The target is the ribosome-associated translation inhibitor RaiA from Actinomycetota.

Target sequence: MRIEVRGRNVEVTDEMREQVTQKFKRIGQQLSPLARVEVVLSEEQNPAIADKCVAEATLQMKGATLHAHEATPEMTHTIHELAEDVGRQVKRHREKRRKRSRTRRLVNEMRGRPPGGASASL

Starting nanobody, numbered sequentially along the chain: QVQLVESGGGLVQPRGSLRLSCAASGFVSYIARVSWYRQAPGKEREMVSTILIRKGRTNYSDSVKGRFTISRDNAKNTVYLHMNSLKPEDTAVYYCNAHTMYGNPWGQGTQVTVSS

Modelled complex:
Amino acid sequence: MRIEVRGRNVEVTDEMREQVTQKFKRIGQQLSPLARVEVVLSEEQNPAIADKCVAEATLQMKGATLHAHEATPEMTHTIHELAEDVGRQVKRHREKRRKRSRTRRLVNEMRGRPPGGASASL
Amino acid sequence: QVQLVESGGGLVQPRGSLRLSCAASGFVSYIARVSWYRQAPGKEREMVSTILIRKGRTNYSDSVKGRFTISRDNAKNTVYLHMNSLKPEDTAVYYCNAHTMYGNPWGQGTQVTVSS
């Protein structure tokens, strides 16, 4: 999986980049090598907003695009929560595909062959 | 891009109620947080309330806590501010603002006037 990390109104430190890379590399092990994720780390500029550290992800994968965003007072926590959210979404997407695939196989077994057989007249 | 349009402002008597709406359009899946701000004449714009769009976590300024409620309808891409127990001090132009991956756009504002 290709992982891109950028900042907006925050300097992306080597530690932040490493944390994002490690967490999304683990998620990417469940995905095709062609999957891509962009992670944007940002800070709210208004001091009245306590959950100032924002992390956002767009994950492009086969058959879906997933969006996630988290905000907490500290960037380390925000990155952790973001990765947990994306991981849950990927798990749900894989389970939905697995169920659909199982159902299609059962239907084909009941019919005796795959859809689109050559038995049609004309 | 994300566009925001506020509505629901008006003239109301003290202890009255209003509901403001912030309708979002464009790339709405990129919105992490929506916030209400207000600006009275001759004063600086101040934060009123915030909501995280996915989790629904809310925050309020001390001046409105217990009187105002922020909520969302993600199916309509709209955030509401329910204002109860209104005071003359609540008279201001109310703005919504979004925190997104690509910027923090503002709406045009809606006037709320609480008569004395």
């Amino acid at each position: 999986m290709r992982i891109e990390v950028r900042g907006r109104n925050v300097e992306v430190t080597d530690e932040m980049r490493e944390q994002v890379t490690q967490k999304f590399k683990r998620i990417g092990q469940q995905l095709s090598p062609l999957a891509r994720v962009e992670v944007v780390l940002s800070e709210e500029q208004n001091p009245a907003i306590a959950d100032k550290c924002v992390a956002e992800a767009t994950l492009q994968m086969k058959g879906a695009t997933l969006h996630a965003h988290e905000a907490t007072p500290e960037m380390t926590h925000t990155i952790h929560e973001l990765a947990e959210d994306v991981g849950r979404q990927v798990k749900r997407h894989r389970e939905k595909r697995r169920k659909r695939s199982r159902t299609r196989r059962l239907v084909n077994e009941m019919r005796g062959r795959p859809p689109g057989g050559a038995s049609a007249s004309l | 891009q994300v566009q925001l349009v506020e509505s629901g402002g008006g003239l109301v008597q003290p202890r009255g109620s209003l509901r403001l709406s912030c309708a979002a359009s464009g790339f709405v899946s990129y919105i992490a947080r929506v916030s209400w701000y207000r600006q009275a004449p001759g004063k600086e714009r101040e934060m009123v309330s915030t909501i995280l769009i996915r989790k629904g976590r809310t925050n309020y300024s001390d001046s409105v806590k217990g009187r105002f409620t922020i909520s969302r309808d993600n199916a309509k891409n709209t955030v509401y501010l329910h204002m109860n127990s209104l005071k003359p001090e609540d008279t201001a132009v109310y703005y919504c603002n979004a925190h997104t991956m690509y910027g923090n756009p503002w709406g045009q504002g809606t006037q709320v006037t609480v008569s004395s």

Every structure and change in binding described here is computed, and none has been measured.

## Design 1: positions 100 and 101

What happens with phenylalanine in place of Thr100 and threonine in place of Met101? The backbone of these binder CDR3 residues hydrogen-bonds to the target's Arg6, Arg8 and Glu56, and Met101 rests against Val40 and Glu56.

Result: The design underperforms the starting nanobody, our reference, by a wide margin in silico, with no reliable docking. Shorter, branched threonine may miss the surface methionine covers, though either change could be responsible.

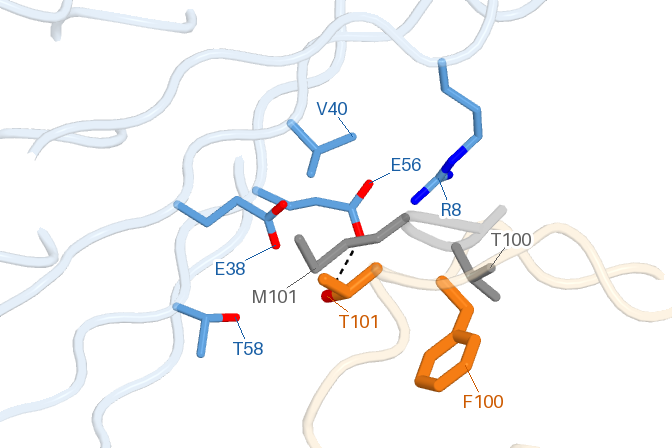
Phe100 and Thr101 by target Arg8, Val40 and Glu56, with old side chains gray, new ones orange and target residues blue. In every panel, a dashed line is a polar contact in that particular model; a bond that most other predictions lack is treated as absent in the text.

## Design 2: position 54

How does serine fare in place of Arg54? This CDR2 arginine lies against the target's Ala68 and His69, hydrogen-bonds to His69 and forms a salt bridge with Asp85.

Result: It outperforms in silico and becomes the reference. The salt bridge goes, but Ser54 hydrogen-bonds to the backbone of target His69, and binder Ser29 gains a backbone hydrogen bond with that residue. A small polar side chain may let the loops settle closer to this strand.

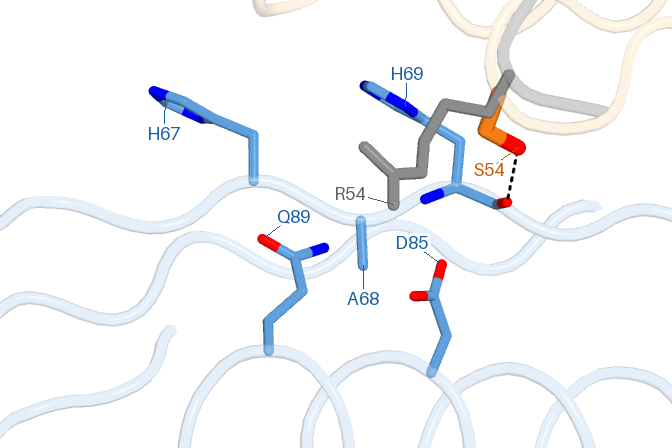
Serine in place of Arg54, near target Ala68, His69 and Asp85.

## Design 3: positions 29, 55 and 102

What about valine in place of Ser29, arginine in place of Lys55 and leucine in place of Tyr102? Binder Ser29 meets the target's His67 and His69, Lys55 pairs with Glu70 near like-charged Arg88, and Tyr102 grazes Arg8 and Glu38.

Result: In silico, it underperforms badly. Arg55 adds a salt bridge to target Glu81, but Val29 and Leu102 make no lasting contact. The binder shifts, and its Arg33 loses target Glu44. These losses probably outweigh the new charge pair.

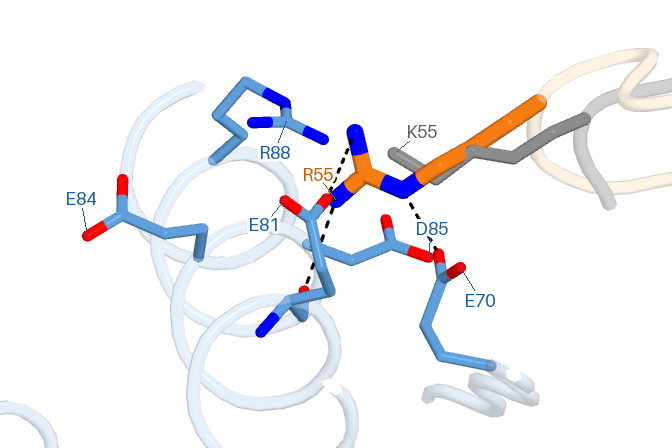
Arginine in place of Lys55, near target Glu70, Glu81 and Arg88.

## Design 4: positions 30, 31 and 57

What follows from threonine in place of Tyr30, serine in place of Ile31 and serine in place of Arg57? Binder Tyr30 leans on the target's His67, Ile31 brushes His69, and Arg57 bonds to Asp51 and the Ala71 backbone.

Result: This design heavily underperforms in silico and has no dependable placement. Shrinking all three side chains may remove too much contact, along with a useful positive charge.

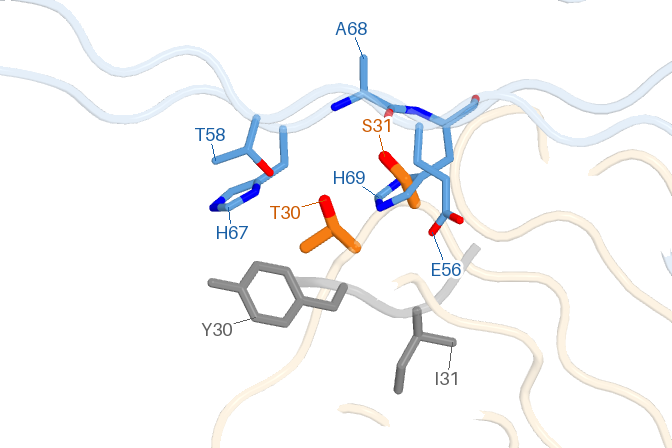
Thr30 and Ser31 near target His67 and His69, with the variant laid onto the earlier design's pose.

## Design 5: position 99

Does arginine work in place of His99? This CDR3 histidine hydrogen-bonds to the target's Arg8, Ser42 and Glu44 and sits against Val54.

Result: Arginine alone underperforms sharply in silico, leaving the complex uncertain. Its length and charge may be hard to accommodate beside target Arg8 with the rest of this binder unchanged.

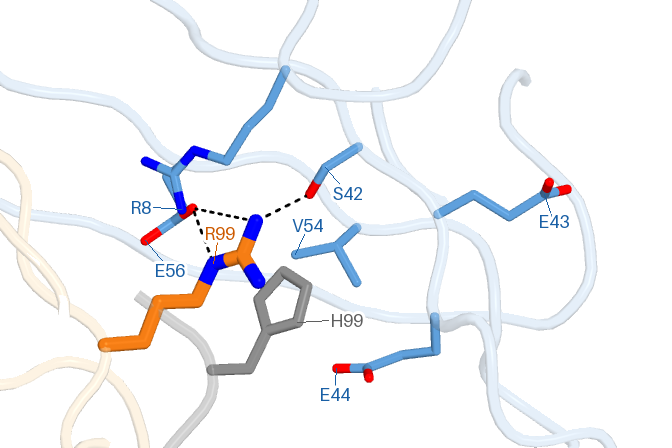
Arginine in place of His99, among target Arg8, Ser42, Glu44 and Val54.

## Design 6: positions 33 and 99

And isoleucine in place of Arg33, with lysine in place of His99? Both original residues contact the target's Glu44, Arg33 through a salt bridge. Arg33 also hydrogen-bonds to the backbone of target Asp51.

Result: The pair greatly underperforms in silico, and no convincing complex emerges. Isoleucine cannot form a salt bridge, and lysine may not reproduce histidine's hydrogen bonds.

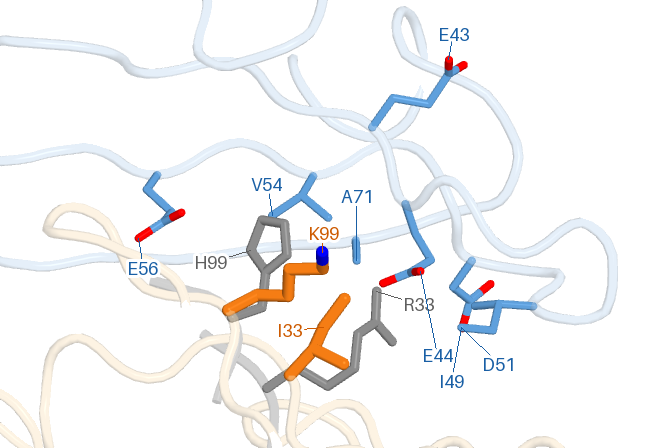
Ile33 and Lys99 near target Glu44, Asp51 and Val54.

## Design 7: positions 33, 55 and 99

How about phenylalanine in place of Arg33, arginine in place of Lys55 and tyrosine in place of His99? Binder Arg33 and His99 share the target's Glu44, while Lys55 pairs with Glu70.

Result: Here the design docks but strongly underperforms in silico. Phe33 touches target Glu44 and Ile49, Tyr99 keeps hydrogen bonds to Arg8 and Ser42, and Arg55 adds Glu81. Yet neither ring bonds to Glu44, and binder Met101 leaves target Val40. Losing the carboxylate's polar partners is a plausible cost.

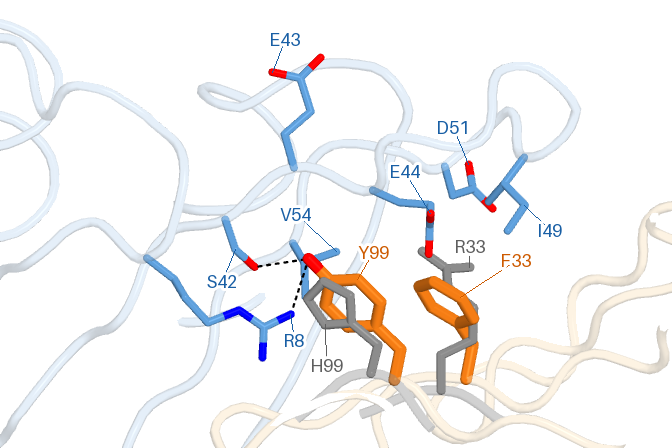
Phe33 and Tyr99 near target Arg8, Ser42, Glu44 and Ile49.

## Design 8: positions 29, 57 and 103

What comes of alanine in place of Ser29, glycine in place of Arg57 and phenylalanine in place of Gly103? Binder Ser29 contacts the target's His67 and His69, Arg57 pairs with Asp51, and Gly103 skims Arg8.

Result: It underperforms by a large margin in silico, with its position unresolved. The lost charge or a bulky ring in CDR3 could be the cause, but the changes cannot be separated.

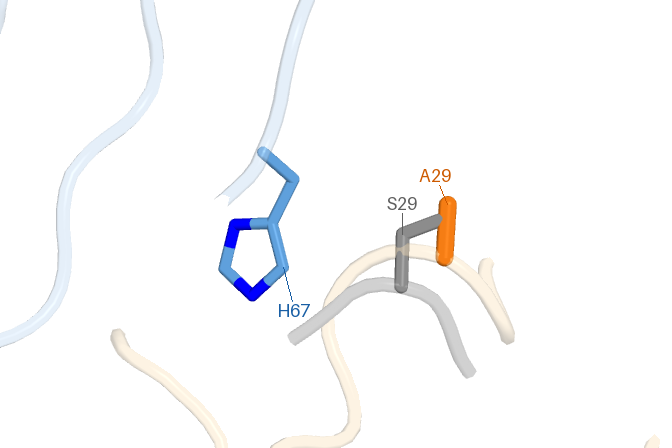
Alanine in place of Ser29, beside target His67.

## Design 9: position 52

What does phenylalanine do in place of Leu52? This CDR2 leucine rests on the target's Ala71.

Result: On its own, the change underperforms severely in silico and yields no trustworthy docking. The rigid ring may not fit the interface as currently arranged.

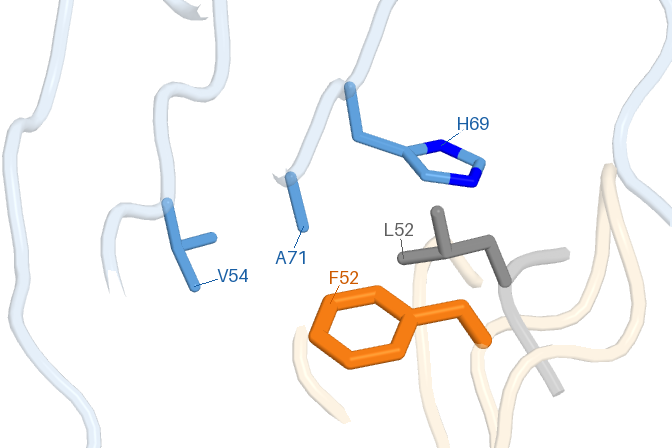
Phenylalanine in place of Leu52, near target Val54, His69 and Ala71.

## Design 10: position 50

Can methionine serve in place of Thr50? The binder's threonine sits against Ile49 in a target loop.

Result: Methionine greatly underperforms in silico, and the binder finds no clear seat. A longer side chain may crowd that loop, even though it suits isoleucine chemically.

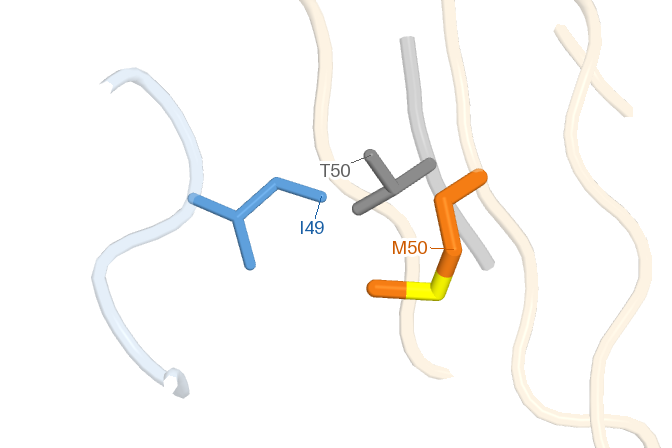
Methionine in place of Thr50, beside target Ile49.

## Design 11: position 104

What if leucine goes in place of Asn104? This CDR3 asparagine hydrogen-bonds to the target's Arg8.

Result: The design underperforms badly in silico, without a credible complex. Leucine's side chain cannot accept a hydrogen bond, which this reference may depend on.

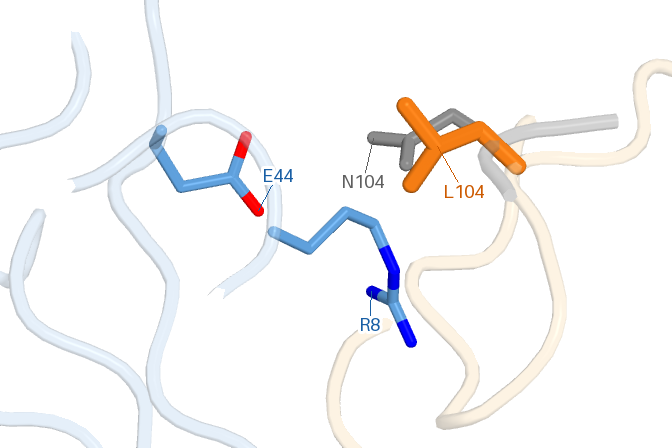
Leucine in place of Asn104, near target Arg8 and Glu44.

## Design 12: positions 35, 52 and 54

How do glycine in place of Ser35, phenylalanine in place of Leu52 and alanine in place of Ser54 fare? Binder Ser35 grazes the target's Ile49, Leu52 touches Ala71, and Ser54 hydrogen-bonds to the His69 backbone.

Result: Together they heavily underperform in silico, with docking left in doubt. Alanine lacks serine's hydroxyl, but Phe52 was costly alone, so the smaller residues need not be to blame.

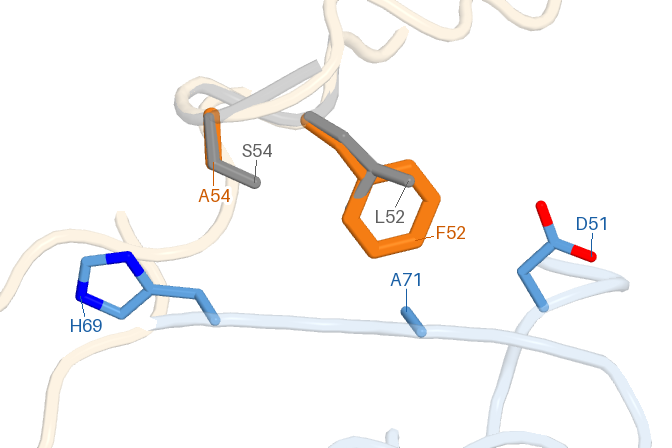
Phe52 and Ala54 near target His69 and Ala71, with the variant laid onto the earlier design's pose.

## Design 13: positions 52, 99 and 104

What about combining phenylalanine in place of Leu52, arginine in place of His99 and leucine in place of Asn104? Binder Leu52 touches the target's Ala71, His99 bonds to Arg8, Ser42 and Glu44, and Asn104 bonds to Arg8.

Result: The combination outperforms in silico, and all three changes enter the reference. Phe52 spreads across target Ile49, Asp51 and Ala71. Arg99 forms a salt bridge with Glu44 and hydrogen-bonds to Ser42, despite nearby Arg8, which Leu104 only brushes. Binder Ile31 gains a backbone hydrogen bond with target His69 as Ser29 loses its own.

Each change did much worse alone, so they seem to depend on one another, perhaps through a small joint rearrangement. The contacts do not show how.

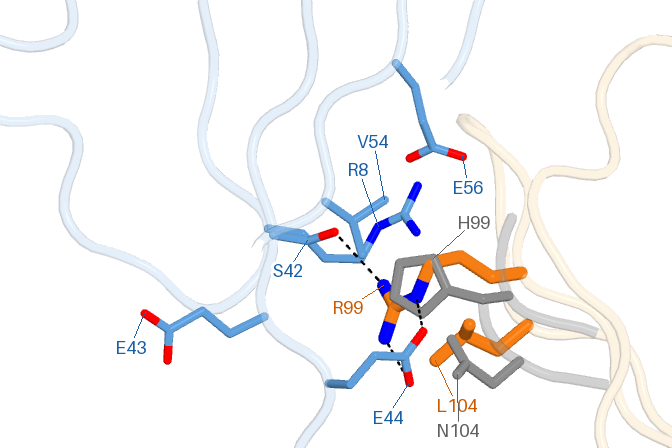
Arg99 and Leu104 near target Arg8, Ser42 and Glu44.

## Design 14: positions 30 and 57

What happens with leucine in place of Tyr30 and lysine in place of Arg57? Binder Tyr30 lies against the target's His67, and Arg57 forms a salt bridge with Asp51.

Result: This design outperforms by a wide margin in silico and becomes the reference. Leu30 keeps the contact with target His67, while Lys57 only grazes Asp51. With a salt bridge lost, the contacts do not explain the gain, and neither change can claim it alone.

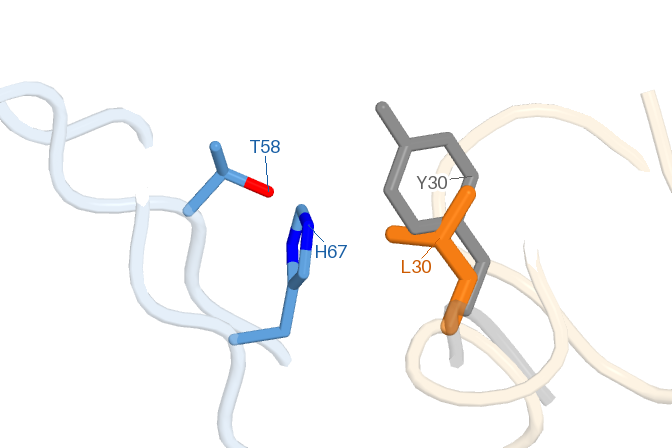
Leucine in place of Tyr30, near target Thr58 and His67.

## Design 15: positions 29, 52 and 54

How about alanine in place of Ser29, leucine in place of Phe52 and arginine in place of Ser54? Binder Ser29 touches the target's His67, and Phe52 covers Ile49, Asp51 and Ala71. Ser54 now rests on His69 and hydrogen-bonds to Glu70.

Result: In silico, the trio underperforms sharply and has no reliable placement. Restoring the starting residues at 52 and 54 may undo the fit that has developed around CDR2, though Ala29 could contribute.

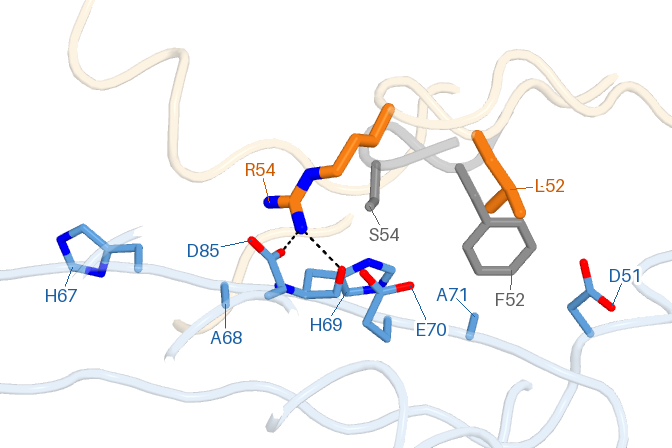
Leu52 and Arg54 near target Asp51, His69, Glu70 and Ala71.

## Design 16: positions 29 and 54

What do asparagine in place of Ser29 and tyrosine in place of Ser54 bring? These binder serines sit along the target strand carrying His67, His69 and Glu70.

Result: The design strongly underperforms in silico, its binding position uncertain. Both replacements are larger and may hold the loops away from the strand.

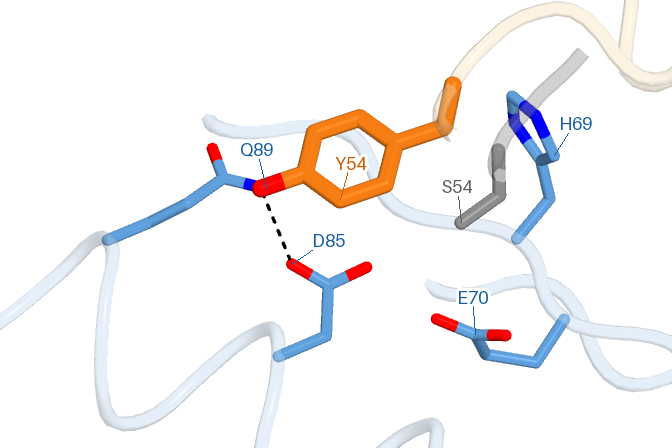
Tyrosine in place of Ser54, near target His69, Glu70 and Asp85.

## What this target wants

The best design overall is design 14, which far outperforms the starting nanobody in silico and has a confidently modelled interface. It carries Leu30, Phe52, Ser54, Lys57, Arg99 and Leu104.

Final sequence: QVQLVESGGGLVQPRGSLRLSCAASGFVSLIARVSWYRQAPGKEREMVSTIFISKGKTNYSDSVKGRFTISRDNAKNTVYLHMNSLKPEDTAVYYCNARTMYGLPWGQGTQVTVSS

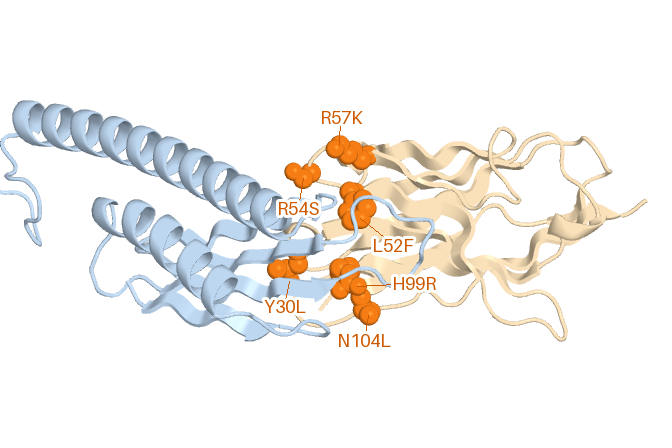
The final complex, with the target pale blue, the binder pale orange and changed side chains as orange spheres.

The predictions favor positive side chains facing the target's acidic residues: binder Arg33 and Arg99 at Glu44, and Lys55 at Glu70 and Glu81. They favor nonpolar contact from binder Leu30 on target His67, Phe52 across Ile49 and Ala71, and Met101 over Val40 and Thr58. Backbone hydrogen bonds tie binder Ile31 to target His69, and Thr100 and Met101 to the target's Arg6, Arg8 and Glu56.

Small polar residues are favored at binder positions 50 and 54, and apparently at 29, although that serine was never changed alone. The predictions argue against methionine at 50, against removing the charge at 33 (also tested only in combinations), and against introducing Phe52, Arg99 or Leu104 singly. Salt bridges alone are a poor guide, since designs that gave one up at 54 or 57 improved in predicted binding.